# Nanobody design against a Piwi domain-containing protein

The target is a Piwi domain-containing protein from Mesangiospermae.

Target sequence: MLQMEKKPAIPLMSRVPIPTMILGMDVSHGSPGRDLPSVAAVVSSLGWPLISRYRASVCTQSPRLEMIDSLFKPEGDDDRGLIRELIEGFGNSCRKLPQQIIIFRDGVSEGQFTQVLNIELQQIIEACKFLQCN

Starting nanobody, numbered sequentially along the chain: DVQLVESGGGLVQPGGSLRLSCAASGDTSGLAIMGWYRQAPGKQRELVATIILYYTTNYADSVKGRFTISRDNAKNTVYLQMNSLRPEDTAVYYCNAQSYLYGSPPADYWGQGTLVTVSS

Structure prediction before any mutation:
């Protein structure tokens, strides 16, 4: 008997069929002493409960800025931020919007962790609210 | 290091308006939160308004609907538009900026303050 199907990456979460998007985030900084833009990278899962496809979005930002500043970018009735694109990608792929978002954030020191996460979370919350109202 | 310079304070009658400005200079790449605090004589410094990154604003309940914070990204300048001023708004107003740079601890910067007096 061959097992040909991929298993969910988070098996315990699949006991309840809650559409869940997995989000990975990191910021890459240039070499010390160089004033090059930093690069924010955000990767999301596109499916549930089979988490076998991903989409990545990247954006440049101010040199050495530790938090991602482009997750929510409102412009009139539009949002040019990274999170709206990824949520829509998940929705198009799964034919359901995510009901939960699990975030893995890399590269933040323990001393900055709470502040950076709170600011990034606020952007994600605002992007979700904006999408619901528009 | 970041230096913050406030301007726009003064004497105004109740019901009047003032616009405060805070210009940031120096290593401004990491400025994520900017805001205004105030301290009246004999009182503790209190939050008035913050702007997170470029657009997420928070206000003290005592100023909601009367004060507006905004940020000009190109000039690294934050503004506080104060309308419908009351005598209890009399205080020294301080600009604050919080910096989050890779490889450094978080940093908190303050201006020297600008006096706002609201009196008949």
């Amino acid at each position: 008997m061959l097992q040909m199907e991929k298993k969910p990456a988070i098996p315990l979460m699949s006991r309840v069929p809650i559409p869940t998007m997995i989000l990975g985030m990191d910021v890459s900084h240039g070499s010390p002493g160089r004033d090059l833009p930093s690069v924010a990278a955000v990767v999301s899962s596109l499916g549930w409960p089979l988490i076998s496809r991903y989409r990545a979005s990247v954006c440049t930002q101010s040199p050495r800025l530790e938090m991602i500043d482009s997750l929510f970018k409102p412009e009139g009735d539009d949002d040019r931020g990274l999170i709206r694109e990824l949520i829509e990608g998940f929705g198009n792929s799964c034919r359901k919007l995510p009901q939960q978002i699990i975030i893995f954030r890399d590269g933040v020191s323990e001393g900055q962790f709470t502040q950076v996460l709170n600011i990034e979370l606020q952007q994600i919350i605002e992007a979700c609210k904006f999408l619901q109202c528009n | 290091d970041v230096q913050l310079v406030e301007s726009g304070g003064g004497l105004v009658q109740p019901g009047g308006s003032l616009r405060l400005s805070c210009a940031a200079s120096g290593d401004t790449s990491g400025l994520a939160i900017m805001g205004w605090y105030r301290q009246a004589p004999g009182k503790q410094r209190e939050l008035v308004a913050t702007i997170i990154l470029y657009y997420t604003t928070n206000y003290a309940d005592s100023v909601k609907g009367r004060f507006t914070i905004s940020r000009d990204n190109a000039k690294n300048t934050v503004y506080l538009q104060m309308n419908s001023l009351r005598p209890e708004d009399t205080a020294v107003y301080y600009c604050n900026a919080q910096s989050y740079l890779y490889g450094s601890p978080p940093a908190d910067y303050w201006g020297q303050g600008t006096l706002v007096t609201v009196s008949s």

All structures and effects on binding described here are computed predictions, not laboratory measurements.

## Variant 1

The nanobody takes two substitutions, leucine 53 to tyrosine in CDR2 and tyrosine 100 to lysine in CDR3. Leu53 rests on the target's Asp69, Ile119 and Gln123, while Tyr100 lies against Met67 and Gln115 and forms a backbone hydrogen bond with Glu66. The calculation strongly disfavors the pair, and no reliable pose emerges. Crowding at 53 or a charge replacing the ring at 100 could be responsible.

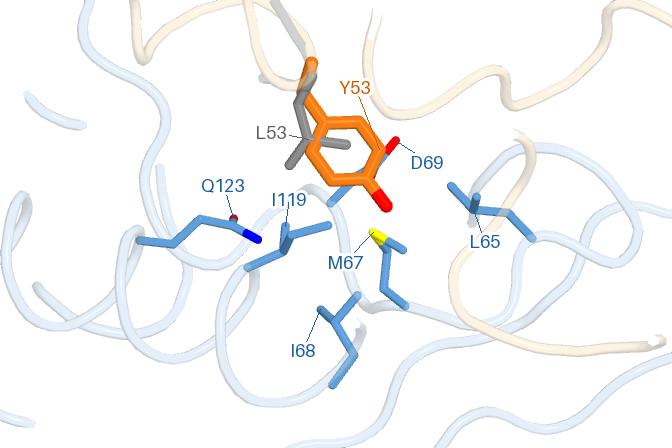
Leucine 53 to tyrosine, overlaid on the earlier pose near target Asp69, Ile119 and Gln123, with the old side chain gray, the new one orange and target residues blue. Here and below, any dashes link polar atoms that lie close in one sampled model; a bond that most other predictions lack is treated as absent in the text.

## Variant 2

Isoleucine 33 to glycine in CDR1 accompanies tyrosine 54 to valine in CDR2. Ile33 contacts the target's helical Ile119, and Tyr54 only grazes its Asp69. This variant is predicted to bind far more weakly, and its placement is uncertain. Both substitutions remove hydrophobic surface, but their effects cannot be separated.

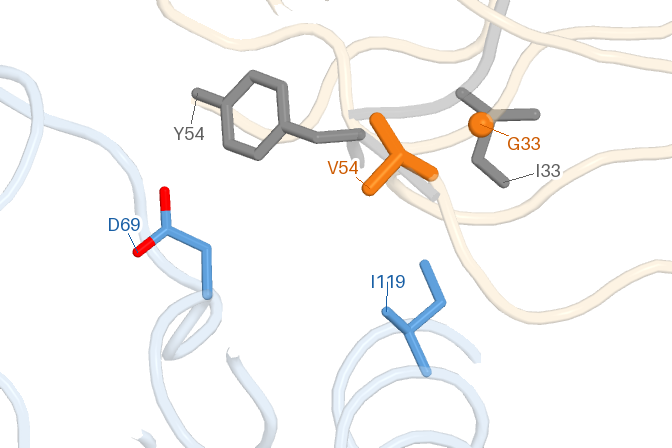
Isoleucine 33 to glycine and tyrosine 54 to valine, with target Asp69 and Ile119.

## Variant 3

Within CDR1, aspartate 27 goes to asparagine and isoleucine 33 to arginine. Asp27 forms a salt bridge with the target's Arg64, and Ile33 meets Ile119. Together the substitutions are predicted to impair binding. There is no dependable pose, though losing the charge pair or setting arginine against a hydrophobic residue could each be costly.

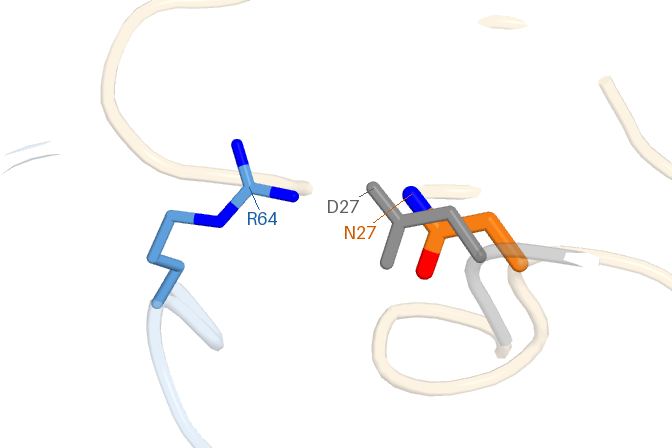
Aspartate 27 to asparagine beside target Arg64.

## Variant 4

Serine 29 to leucine in CDR1 comes with threonine 56 to glutamate in CDR2. Ser29 brushes the target loop from Ser62 to Leu65, and Thr56 sits on helical Gln122. Predicted binding is greatly diminished, with no settled arrangement. Leucine may be too bulky for the loop, or glutamate may be repelled by the target's nearby Glu126.

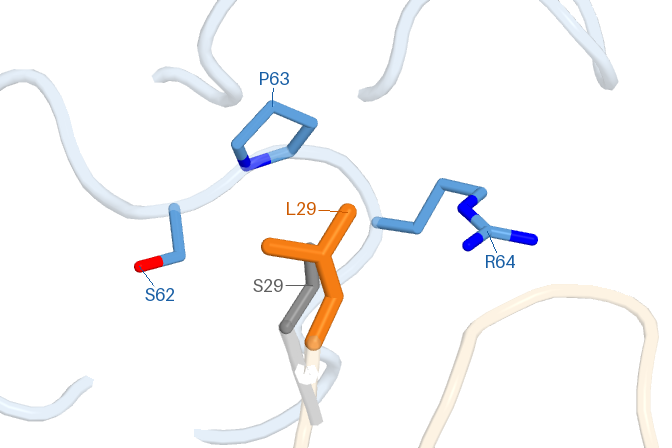
Serine 29 to leucine near target Ser62, Pro63 and Arg64.

## Variant 5

Here the substitutions are tyrosine 55 to leucine in CDR2 and tyrosine 102 to arginine in CDR3. Tyr55 covers the target's Phe72 and Pro74 and hydrogen-bonds to the Phe72 backbone. Tyr102 lies against His29 and Arg64, pairing backbones with the latter. The calculation disfavors this variant and cannot place it reliably. Possible causes are the lost rings and a positive charge beside the target's Arg64.

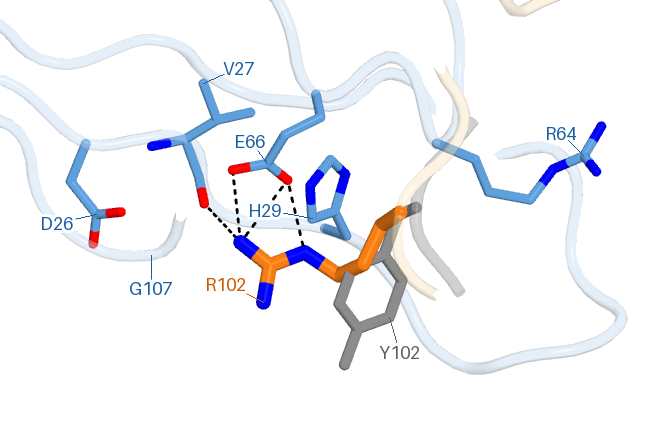
Tyrosine 102 to arginine among target His29, Arg64 and Glu66.

## Variant 6

Alanine 32 to phenylalanine in CDR1 is combined with tyrosine 100 to leucine. Both original residues touch the target's Met67, and Tyr100 also meets Glu66 and Gln115. The variant is predicted to bind more weakly. Without a trustworthy pose, I can only suggest that phenylalanine overfills its space or that leucine poorly replaces a flat ring.

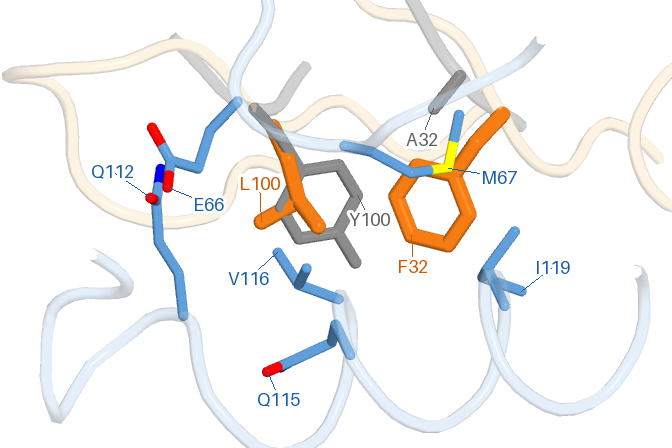
Tyrosine 100 to leucine and alanine 32 to phenylalanine, with target Met67, Gln115 and Ile119.

## Variant 7

In CDR3, tyrosine 100 becomes aspartate and tyrosine 102 becomes glutamine. These tyrosines pair with the target backbone at Glu66 and Arg64, with Tyr100 also against Met67 and Gln115, and Tyr102 against His29. The combination is predicted to impair binding severely, and its pose is unresolved. Backbone bonds remain chemically possible, so the rings may help hold the loop in position.

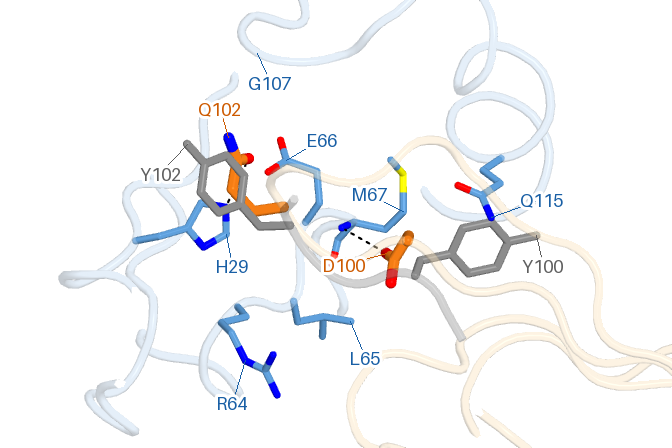
Tyrosine 100 to aspartate and tyrosine 102 to glutamine, near target His29, Arg64, Glu66 and Met67.

## Variant 8

The sole substitution is leucine 53 to serine, where the leucine spans the target's Asp69, Ile119 and Gln123. Predicted binding is essentially unchanged, so the starting sequence remains the best design so far. Ser53 stays against Asp69 and hydrogen-bonds to its backbone. The nanobody's Ile52 and Thr56 gain helix contacts, while Tyr100 leaves target Met67 and Tyr102 stops packing against Arg64. Gains and losses appear to cancel.

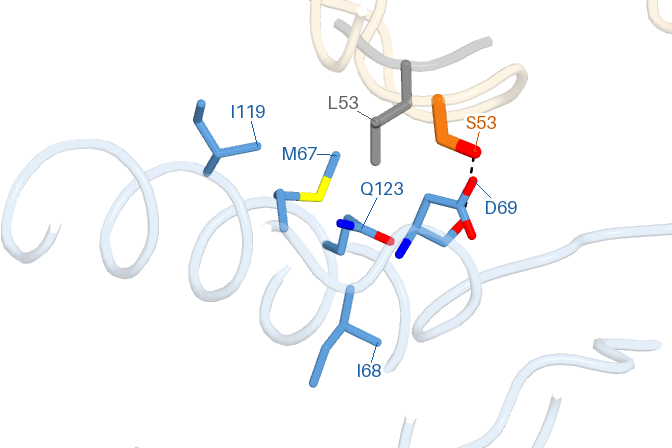
Leucine 53 to serine near target Asp69, Ile119 and Gln123.

## Variant 9

Alanine 32 to glycine removes a methyl group that contacts the target's Met67. This variant is heavily disfavored by the calculation and has no convincing pose. The methyl probably fills a small space against methionine, although glycine could also loosen CDR1.

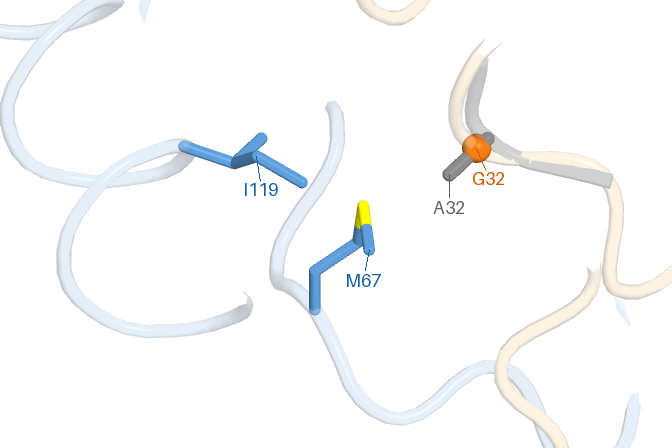
Alanine 32 to glycine, with target Met67 and Ile119.

## Variant 10

Isoleucine 33 to leucine is paired with leucine 101 to asparagine in CDR3. Ile33 touches the target's Ile119, while Leu101 lies along Arg64 and hydrogen-bonds through its backbone to Gln112. Much weaker binding is predicted, with the pose in doubt. Asparagine may cover arginine's aliphatic stem poorly, but altered branching at 33 could also matter.

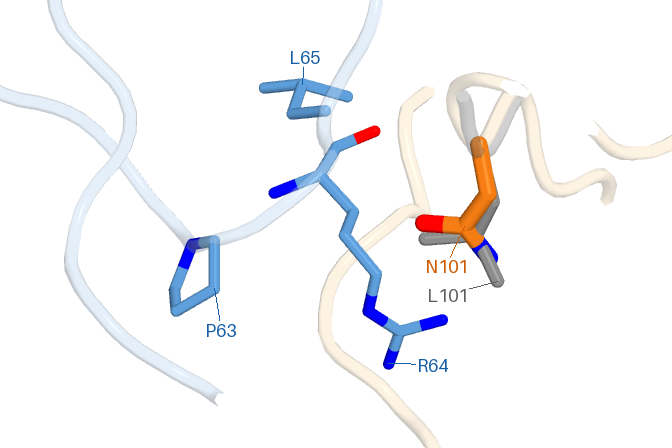
Leucine 101 to asparagine beside target Pro63, Arg64 and Leu65.

## Variant 11

Leucine 53 to asparagine replaces the side chain lying between the target's Asp69, Ile119 and Gln123. It is predicted to diminish binding, and no clear pose results. Since serine is tolerated, polarity alone is an unlikely explanation. The larger amide may give up leucine's packing without making serine's hydrogen bond.

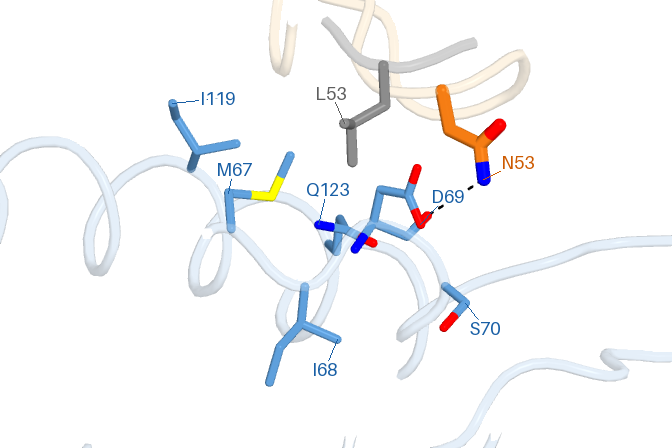
Leucine 53 to asparagine near target Asp69, Ile119 and Gln123.

## Variant 12

In CDR2, isoleucine 52 goes to phenylalanine, at a position resting on the target's Ile119. The calculation disfavors it by a wide margin and finds no reliable placement. Both residues are hydrophobic, so shape is the likely issue: the ring may not fit against the helix.

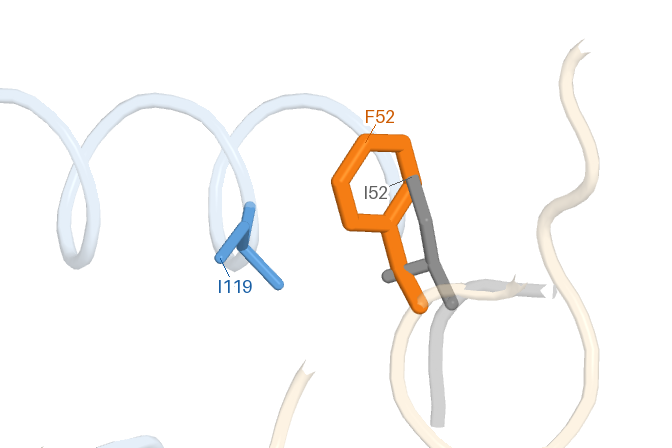
Isoleucine 52 to phenylalanine beside target Ile119.

## Variant 13

Tyrosine 102 to histidine changes the ring that meets the target's His29 and Arg64, at a residue paired with the Arg64 backbone. The substitution is predicted to improve binding, making this the best design so far. His102 preserves those interactions and also packs against and hydrogen-bonds to Glu66. Imidazole probably suits this polar site because it keeps a flat ring, unlike arginine or glutamine, while offering the glutamate a donor.

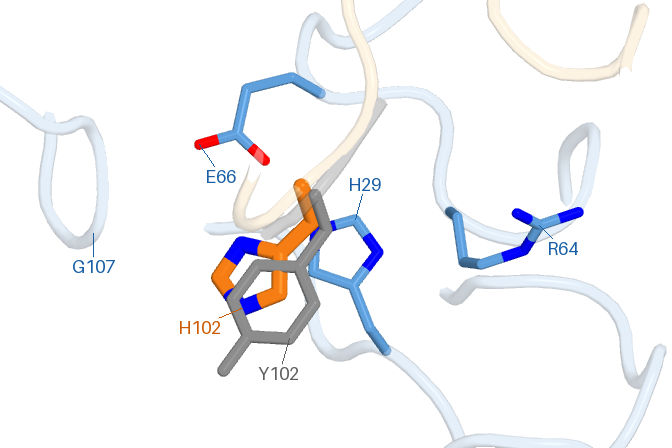
Tyrosine 102 to histidine among target His29, Arg64 and Glu66.

## Variant 14

With His102 in place, tyrosine 54 goes to phenylalanine and threonine 56 to valine. In the current model, Tyr54 rests on the target's Asp69, and Thr56 only skims Gln122 and Glu126. The pair is predicted to boost binding, and both substitutions carry forward.

Phe54 now hardly reaches Asp69, whereas Val56 settles against Gln123 and Glu126. The nanobody's Ile52 also gains target Gln122, and Tyr55 gains Lys73. Replacing threonine's hydroxyl with a methyl may seat CDR2 better on the helix, though neither substitution is tested alone.

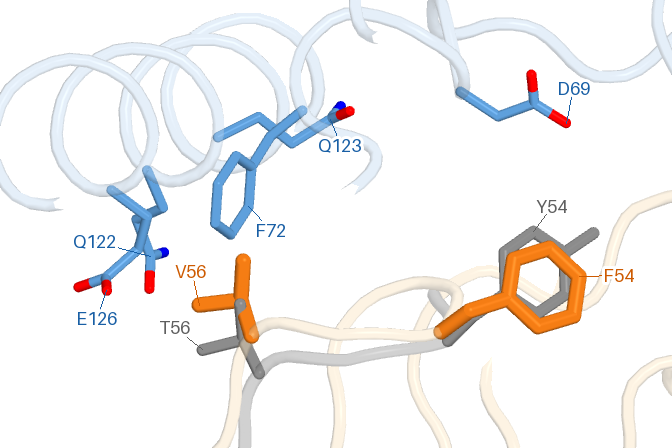
Threonine 56 to valine and tyrosine 54 to phenylalanine, with target Asp69, Gln122, Gln123 and Glu126.

## Variant 15

Tyrosine 55 to phenylalanine removes the hydroxyl from a ring lying on the target's Phe72, Lys73 and Pro74. Binding is predicted to be weaker than for the best design so far. Phe55 trades Lys73 for Gln123, while the nanobody's Ile52 loses target Gln122 and Val56 loses Gln123. The hydroxyl may help orient CDR2, although the hydrogen bond seen at the start is already absent from the parent model.

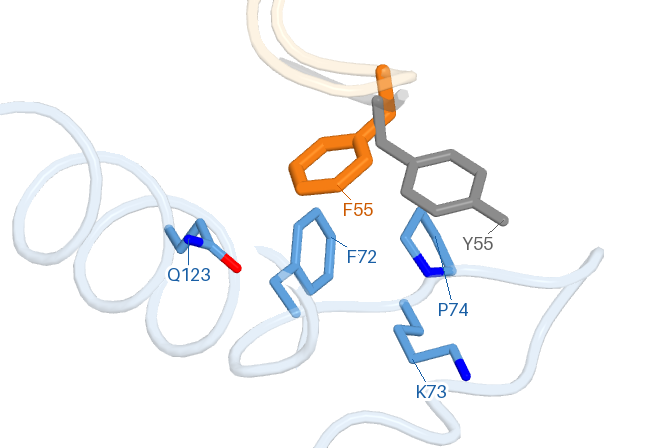
Tyrosine 55 to phenylalanine near target Phe72, Lys73, Pro74 and Gln123.

## Variant 16

Isoleucine 33 to asparagine puts an amide where the nanobody contacts the target's Ile119. The calculation disfavors it. Asn33 scarcely reaches Ile119, and although Phe54 regains target Asp69, Ile52 and Val56 lose their contacts with Gln122 and Gln123, respectively. Isoleucine may both cover the helix and support neighboring CDR2.

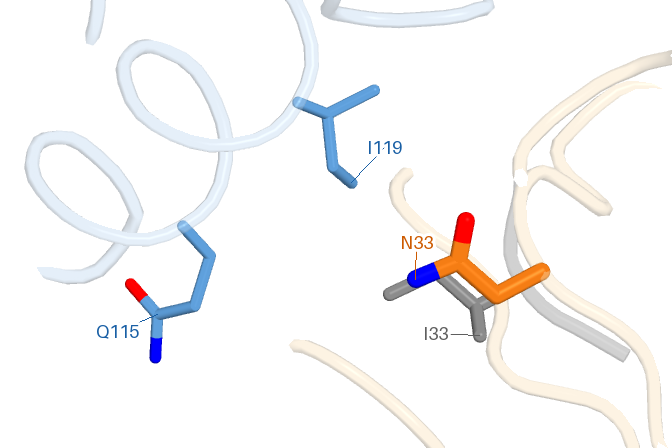
Isoleucine 33 to asparagine, with target Gln115 and Ile119.

## Variant 17

Leucine 53 to serine joins serine 104 to glutamate in CDR3. In the best design so far, Leu53 touches the target's Asp69 and Gln123, and Ser104 has no persistent partner. This variant is predicted to bind more tightly, and both substitutions are kept.

Ser53 hydrogen-bonds to the Asp69 backbone, while Glu104 forms a salt bridge with Arg64 and a hydrogen bond from its own backbone to Gln112. The nanobody's Ile52 gains target Met67 and Gln123, and Tyr100 shifts from Met67 to Val116. Ile33 leaves Ile119, and His102 stops packing against Arg64. Ser53 alone was neutral, which points to the new salt bridge, but that comparison used an earlier background.

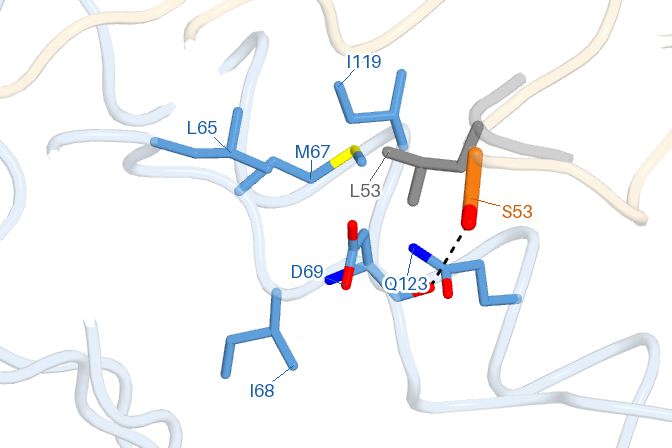
Leucine 53 to serine near target Met67, Asp69, Ile119 and Gln123.

## The final design and what the target wants

Variant 17 is the best overall, carrying Ser53, Phe54, Val56, His102 and Glu104. The calculation strongly favors it over the start and models its interface with confidence.

Final sequence: DVQLVESGGGLVQPGGSLRLSCAASGDTSGLAIMGWYRQAPGKQRELVATIISFYVTNYADSVKGRFTISRDNAKNTVYLQMNSLRPEDTAVYYCNAQSYLHGEPPADYWGQGTLVTVSS

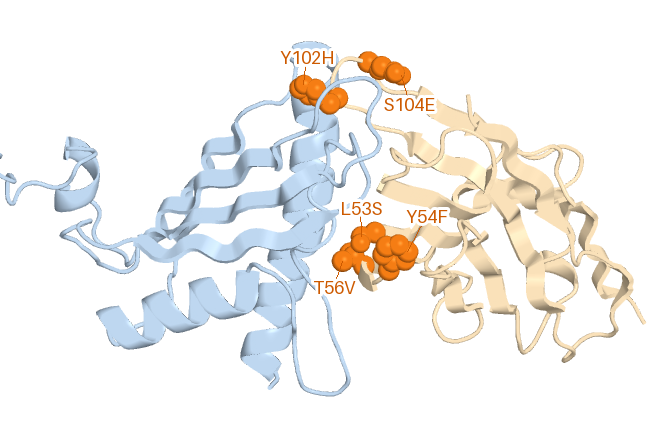
The final complex, with the target pale blue, the nanobody pale orange and side chains differing from the start as orange spheres.

Along the target's Arg64 to Met67 loop, the predictions favor backbone pairing through nanobody positions 100 and 102, with histidine at 102 to engage Glu66. Acidic residues at 27 and 104 complement Arg64, Leu101 lies along it, and Ala32 supplies a small group against Met67.

On the target helix from Gln112 to Glu126, the favored design presents the Tyr100 ring and the compact, branched side chains of Ile52 and Val56. Isoleucine remains preferred at 33, despite losing its direct contact. Against the target's Asp69 to Pro74 loop, serine or leucine suits 53, and tyrosine is favored at 55.

The clearest substitutions to avoid, each disfavored on its own, are glycine at 32, phenylalanine at 52 or 55, and asparagine at 33 or 53. Replacing the rings at 100 and 102 with nonaromatic side chains also looks unfavorable, although that evidence comes only from paired substitutions.